# Substitutions in a minibinder against a TfoX N-terminal domain-containing protein

Target, a TfoX N-terminal domain-containing protein: MPAPLPDYVTHSVELLSPLGAVRILRMFGGFGLYVDDVFMALVANEQLYLKADDTTRGRFEAAGCRPFVYEGGSKTVTMSYWTAPDDALESPALMLPWARLAFEAGLRARAAKTRTKRPPTRGKSSS

Starting minibinder, 64 residues: SNDMREILKYLIRRVKRAMRRGVSKEKYRKLRKLLRELKSALKNDYSRDEVEEIIIKAGLYDLQ

A model of the two together, with the target as the first chain:
């Protein structure tokens, strides 16, 4: 049997559960979270991070949230995943507005991915 | 970005090192899949969101 999930992961799943069906991707250094098959959150260093993008980043910043910083070799990168406000961690109802922003950012990312594979245009003949 | 490309190169080196350590067939197949994704992210016009997801998956995987 796989190891039980840590309480902070189970709690993160509970916080997101009103949004839809949560699926966990187990990783060594953390966990990825899908809601209705949209990758929209991760847990690293015992902290939940929610997906943001150019549309939503300002809301996380204005609320004093912090981004996930990945360190790889001699470089770091500030990722587009952000903590939620501390009070959102207290209940799924308080988390829900933030979780919706993350889900919507995930949907926009998926839509942008499909645009990079447009079929060739069949033009009308001109005279 | 330049920093994201350098992190992708770093992860490629780490995945290749992990594959050389005589891991299980299952782990080797997962590492090979990650390696293909990392290389594809370097060569193709992936969005930042796509590259970030690949970095998260590869960077949080056990590459010891």

The site spanned several target strands and loops. Binder helix 1 lay along target residues Y70 to V77. Helix 3 placed I55, I56 and L60 against a largely nonpolar target surface including M27, L42, Y70, M79 and Y81, while binder R48, D49 and E52 made polar contacts beside it.

All structures and outcomes here were computed, and none reflects a measured affinity. Each mutant was made from and compared with the parent sequence, the best design up to that point.

## 1. E50→I + L60→M

This mutant ranked about level with the parent sequence, which was retained. Isoleucine at position 50 touched target K113, as glutamate had. Binder M60 reached target G30 and kept the backbone hydrogen bond to target F28 but lost the one to G29, so gain and loss may have balanced.

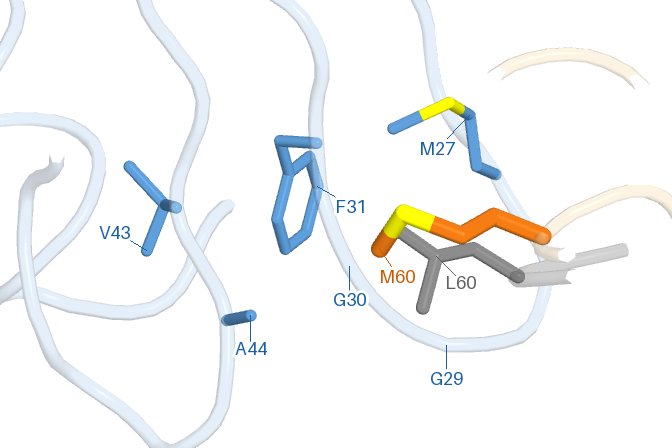
L60→M near target M27, G29 and G30, with the old side chain in gray, the new one in orange and target residues in blue. In every panel, a dashed line is a polar contact in that particular model; the text goes by what most predictions agree on, which may be fewer bonds.

## 2. E6→W + Y10→T + D62→W

The modelled interface deteriorated. Binder W6 spread onto target G72 and G73, but the short T10 no longer held those glycines, and W62 lost contact with target F28. The binder also shifted, drawing its I7 away from target K75 and T76. The added ring at position 6 evidently did not compensate.

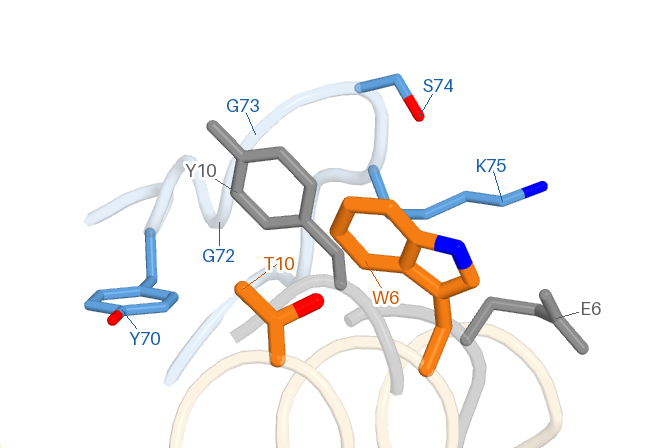
E6→W + Y10→T beside target G72, G73 and K75.

## 3. D3→N + Y10→W + G59→A

The ranking was essentially unchanged, and the parent sequence stayed. Binder N3 exchanged a salt bridge with target K75 for packing against it and a hydrogen bond to the target T76 backbone. Binder W10 still covered target G72 and G73 and, like A59, met target Y70. These additions, accompanied by binder I56 leaving target M27, brought no net benefit.

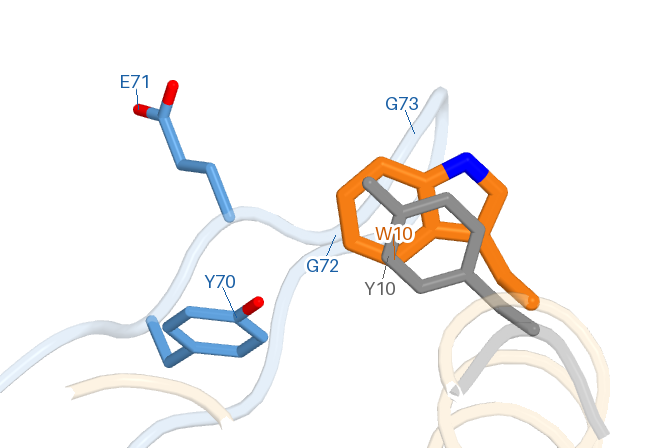
Y10→W with target Y70, G72 and G73.

## 4. E52→D + G59→F

The mutant was expected to be a weaker binder. Aspartate, one methylene shorter than glutamate, still touched target M79 but lost the hydrogen bonds to the side chain and backbone of target S80. Binder F59 gained target A44, F68 and Y70, while neighbouring L60 lost its packing against target G29. The missing hydrogen bonds may have outweighed the new nonpolar contact.

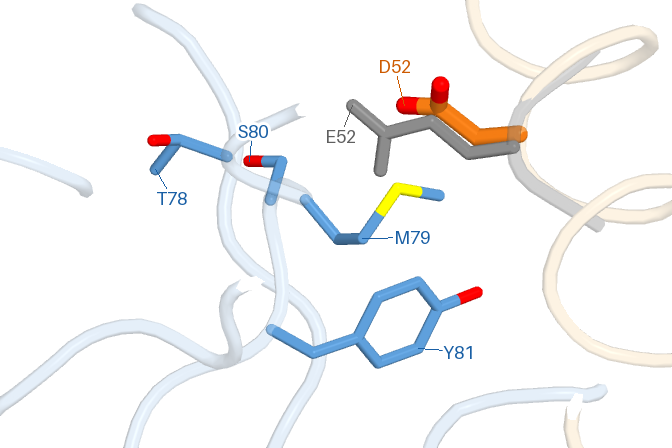
E52→D next to target M79 and S80.

## 5. D49→Y + E52→T + D62→Y

This combination ranked far lower. The binder could not be placed reliably, so its new contacts were unknown. In the parent sequence, D49 had paired with target K51, E52 had hydrogen-bonded to target S80, and D62 had rested on target F28. Removing these acidic side chains together plausibly left the binder poorly anchored.

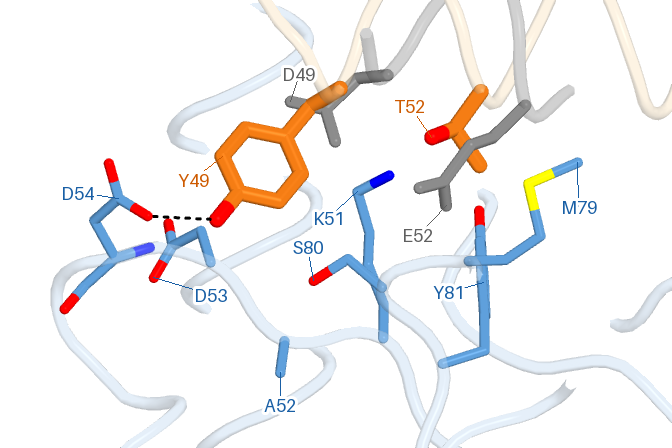
D49→Y + E52→T with target K51, M79 and S80.

## 6. D3→N + I7→V

The modelled interface improved, and this mutant became the parent sequence. Binder N3 again traded the target K75 salt bridge for a hydrogen bond to the target T76 backbone. The smaller V7 kept target Y70, K75 and V77 and touched G72 in place of T76, while binder I56 gained target F39. Because N3 had also appeared in the neutral mutant 3, valine may have fitted better here, although neither substitution was tested alone.

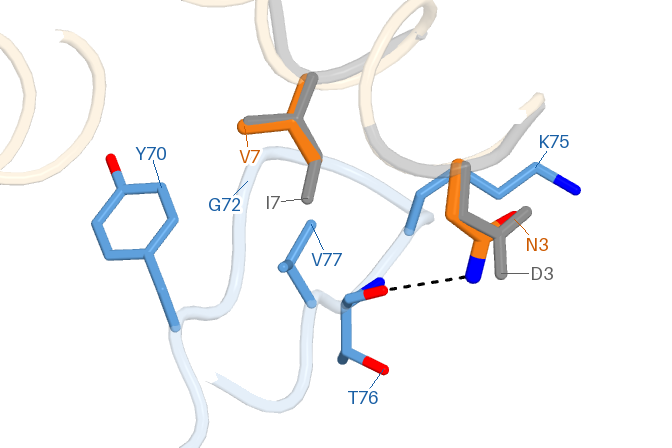
D3→N + I7→V against target Y70, G72, K75, T76 and V77.

## 7. N3→H + Y10→T + E50→Q

The mutant ranked lower than the new parent sequence. Binder H3 preserved the contacts with target K75 and T76, and Q50 stayed against target K113. The clearest change was at binder T10, which only grazed target G72 where tyrosine had covered G72 and G73. Glycines leave the backbone exposed, probably suiting a flat ring better than a short, branched side chain.

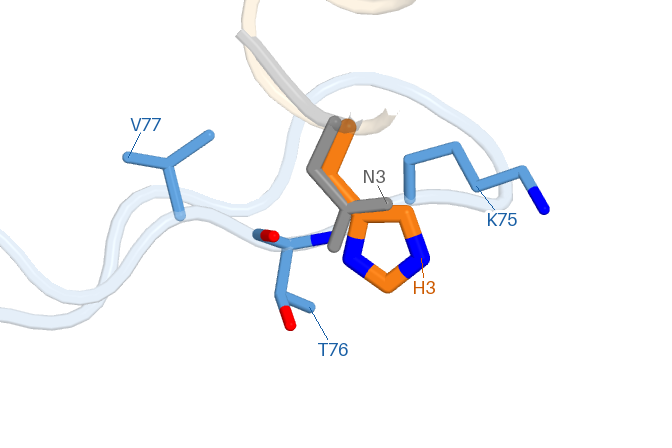
N3→H beside target K75, T76 and V77.

## 8. Y46→Q + L60→T

Weaker binding was predicted. Binder Y46 had only a marginal contact with target K117 to lose. Binder T60, however, retained just target M27, without the backbone hydrogen bonds to target F28 and G29. The binder moved, and helix 3 lost packing against target F39, A109 and K113. Threonine may have been too small and polar to seat this end of the helix.

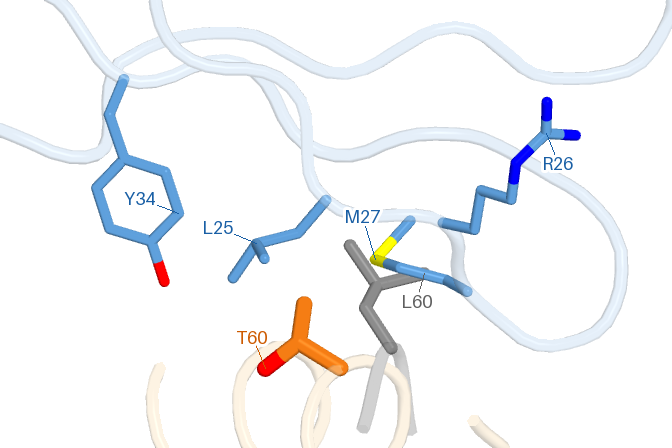
L60→T near target L25, R26 and M27, with the old binder superimposed on the new pose.

## 9. Y10→L + D62→Y

The modelled interface deteriorated sharply. Binder L10 reached target G72 but not G73, and Y62 merely brushed target F28, on which aspartate had rested. Packing was also lost between binder N3 and target K75, and between binder V7 and target G72. Loosening at separate parts of the site could account for the large drop.

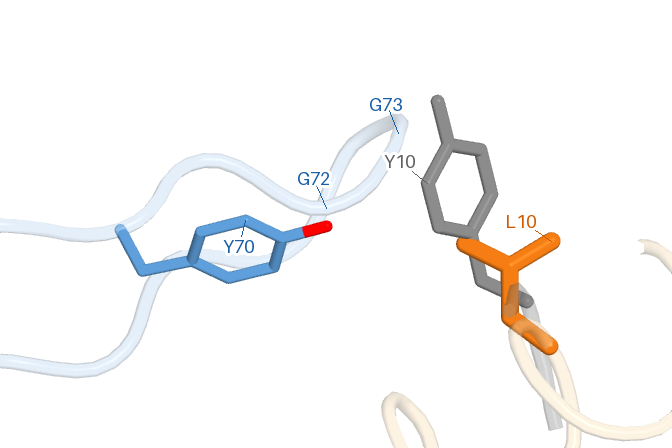
Y10→L with target Y70, G72 and G73.

## 10. S40→W + E50→W

This pair ranked lower. Binder position 40, previously without a stable contact, now skimmed target R118. Binder W50 lay against target K113 as glutamate had, and binder E53 gained a salt bridge to that lysine. These contacts did not explain the decline.

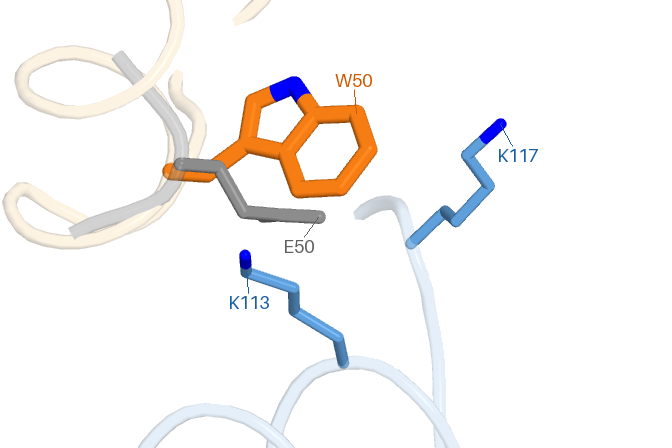
E50→W near target K113 and K117.

## 11. L11→M + Y46→F

The result was expected to be a weaker binder. Binder M11 settled against target Y70, which leucine had scarcely reached, while F46 lost a faint contact with target K117. Binder I56 left target M27, but that had also happened in the neutral mutant 3, so the cause remained unclear.

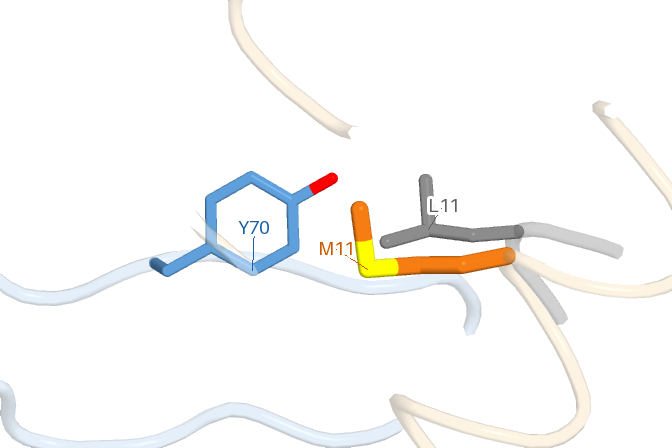
L11→M beside target Y70.

## 12. V7→L + N44→Y

The modelled interface deteriorated. Binder L7 lost target K75, I55 lost target Y70, and I56 lost target M27 and F39. New peripheral contacts, including binder Y44 on target P119 and a salt bridge from binder E50 to target R118, did not make up the difference. The longer leucine may have disturbed the central packing.

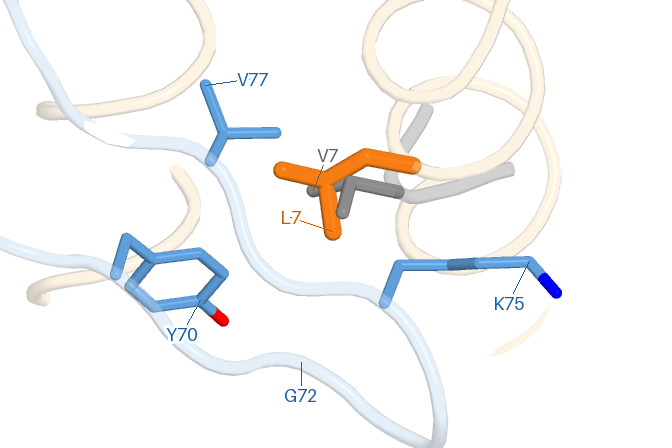
V7→L among target Y70, G72, K75 and V77.

## 13. N3→D + Y10→F + G59→A

This mutant ranked below the parent sequence. Binder D3 recovered the salt bridge with target K75 at the expense of the hydrogen bond to target T76. Binder F10 still covered target G72 and G73, A59 met target Y70, and I56 left target M27. The result was consistent with a preference for the backbone hydrogen bond at position 3, though the other substitutions could have contributed.

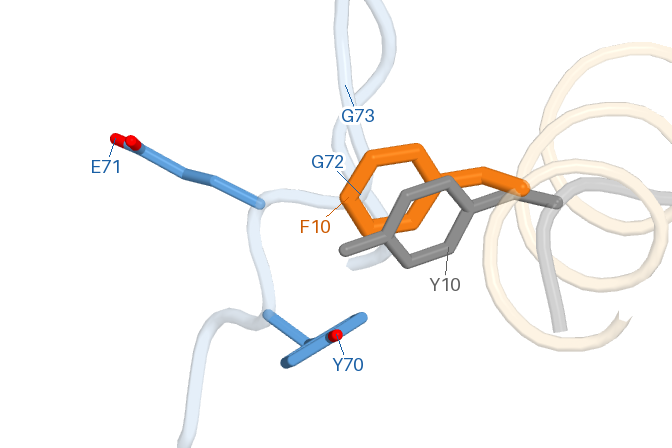
Y10→F alongside target Y70, G72 and G73.

## 14. S40→Y + R48→S

A much weaker binder was predicted. Binder position 40 made no lasting contact before or after. Serine at position 48 lost arginine's hydrogen bond to the target T78 backbone, and farther along the helix, I56 lost target M27 and L60 its hydrogen bond to target F28. This suggested that arginine's long reach helped hold helix 3 in place.

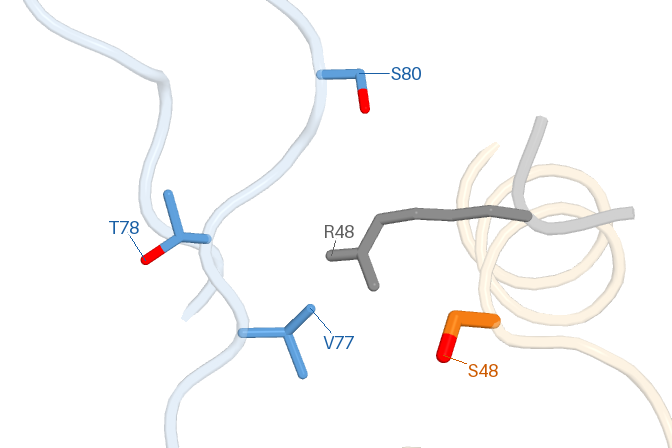
R48→S near target V77, T78 and S80.

## 15. R21→E + K43→R + L60→F

The mutant ranked higher and became the parent sequence. Binder positions 21 and 43 had no stable target contact in either form. Binder F60 kept target M27 and G29 and extended to G30, A44 and F68, retaining the backbone hydrogen bond with target F28 but not G29. Binder E53 formed a salt bridge with target K113, while it and I56 left target F39. Fuller filling of a nonpolar pocket by the ring was the likeliest explanation, although L60→F was not isolated.

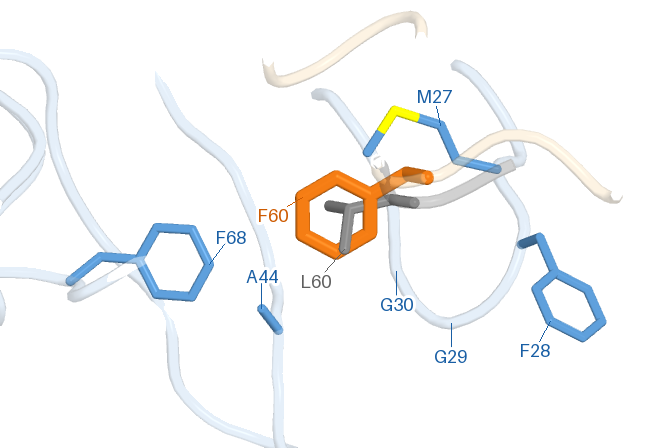
L60→F among target M27, F28, G29, G30, A44 and F68.

## 16. D49→N + E52→A

The modelled interface deteriorated severely. The uncharged binder N49 lost the salt bridge to target K51. Binder A52 lost the hydrogen bonds to target S80 and hardly reached target M79, and the binder changed position. As in mutant 5, the acidic pair appeared important for anchoring helix 3.

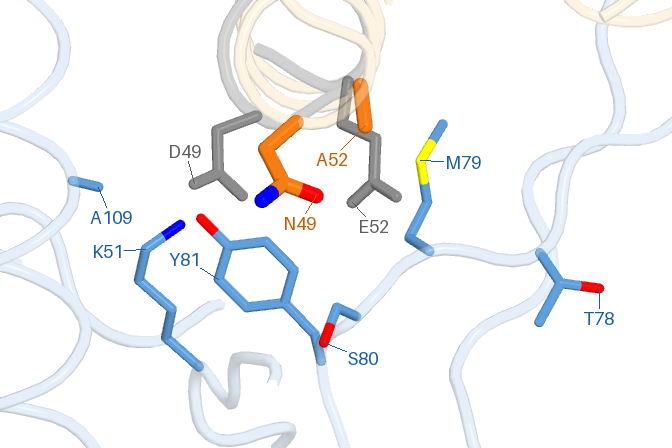
D49→N + E52→A with target K51, M79 and S80.

## 17. N2→R + S47→P + G59→A

This combination ranked lower. Binder position 2 remained without a stable contact, P47 lightly touched target T116, and A59 rested on target Y70. Meanwhile, binder D49 lost its salt bridge with target K51, and F60 lost target G30. Either the proline just before helix 3 or the added methyl group within it may have nudged the helix.

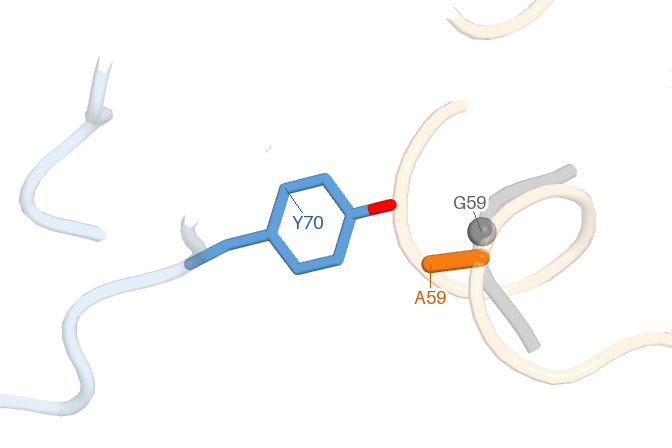
G59→A beside target Y70.

## Final design and preferences of the target

Mutant 15 was the best design overall. It carried D3→N + I7→V + R21→E + K43→R + L60→F, ranked far higher than the starting minibinder and had a confidently predicted interface.

Final sequence: SNNMREVLKYLIRRVKRAMREGVSKEKYRKLRKLLRELKSALRNDYSRDEVEEIIIKAGFYDLQ

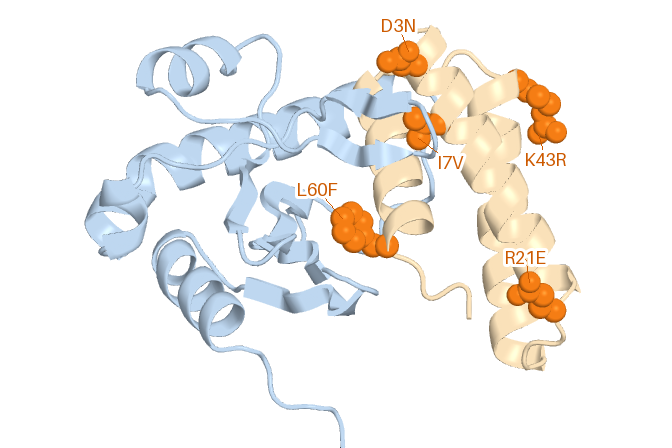
The whole final complex, with the target in pale blue, the binder in pale orange and side chains that differ from the start as orange spheres.

The predictions favored a helix 3 with polar anchors at one end and nonpolar packing at the other. Binder R48 reached the target T78 backbone, D49 paired with target K51, E52 hydrogen-bonded to target S80, and E53 paired with target K113. Binder I55 and I56, which were never varied, covered the nonpolar surface around target M79, and an aromatic F60 fitted between target M27, A44 and F68.

On helix 1, they favored a hydrogen-bonding N3 by the target T76 backbone, a compact V7 against target Y70 and V77, and an aromatic ring at position 10 over target G72 and G73.

Because substitutions always came in groups, these preferences remained inferences. The predictions argued against shortening binder R48 or E52, neutralizing D49 and E52, removing the ring at position 10, or placing a small polar residue at 60 or a bulky aromatic at 62. Mutants that enlarged binder G59 or added large peripheral side chains at 40, 44 or 50 brought no predicted gain.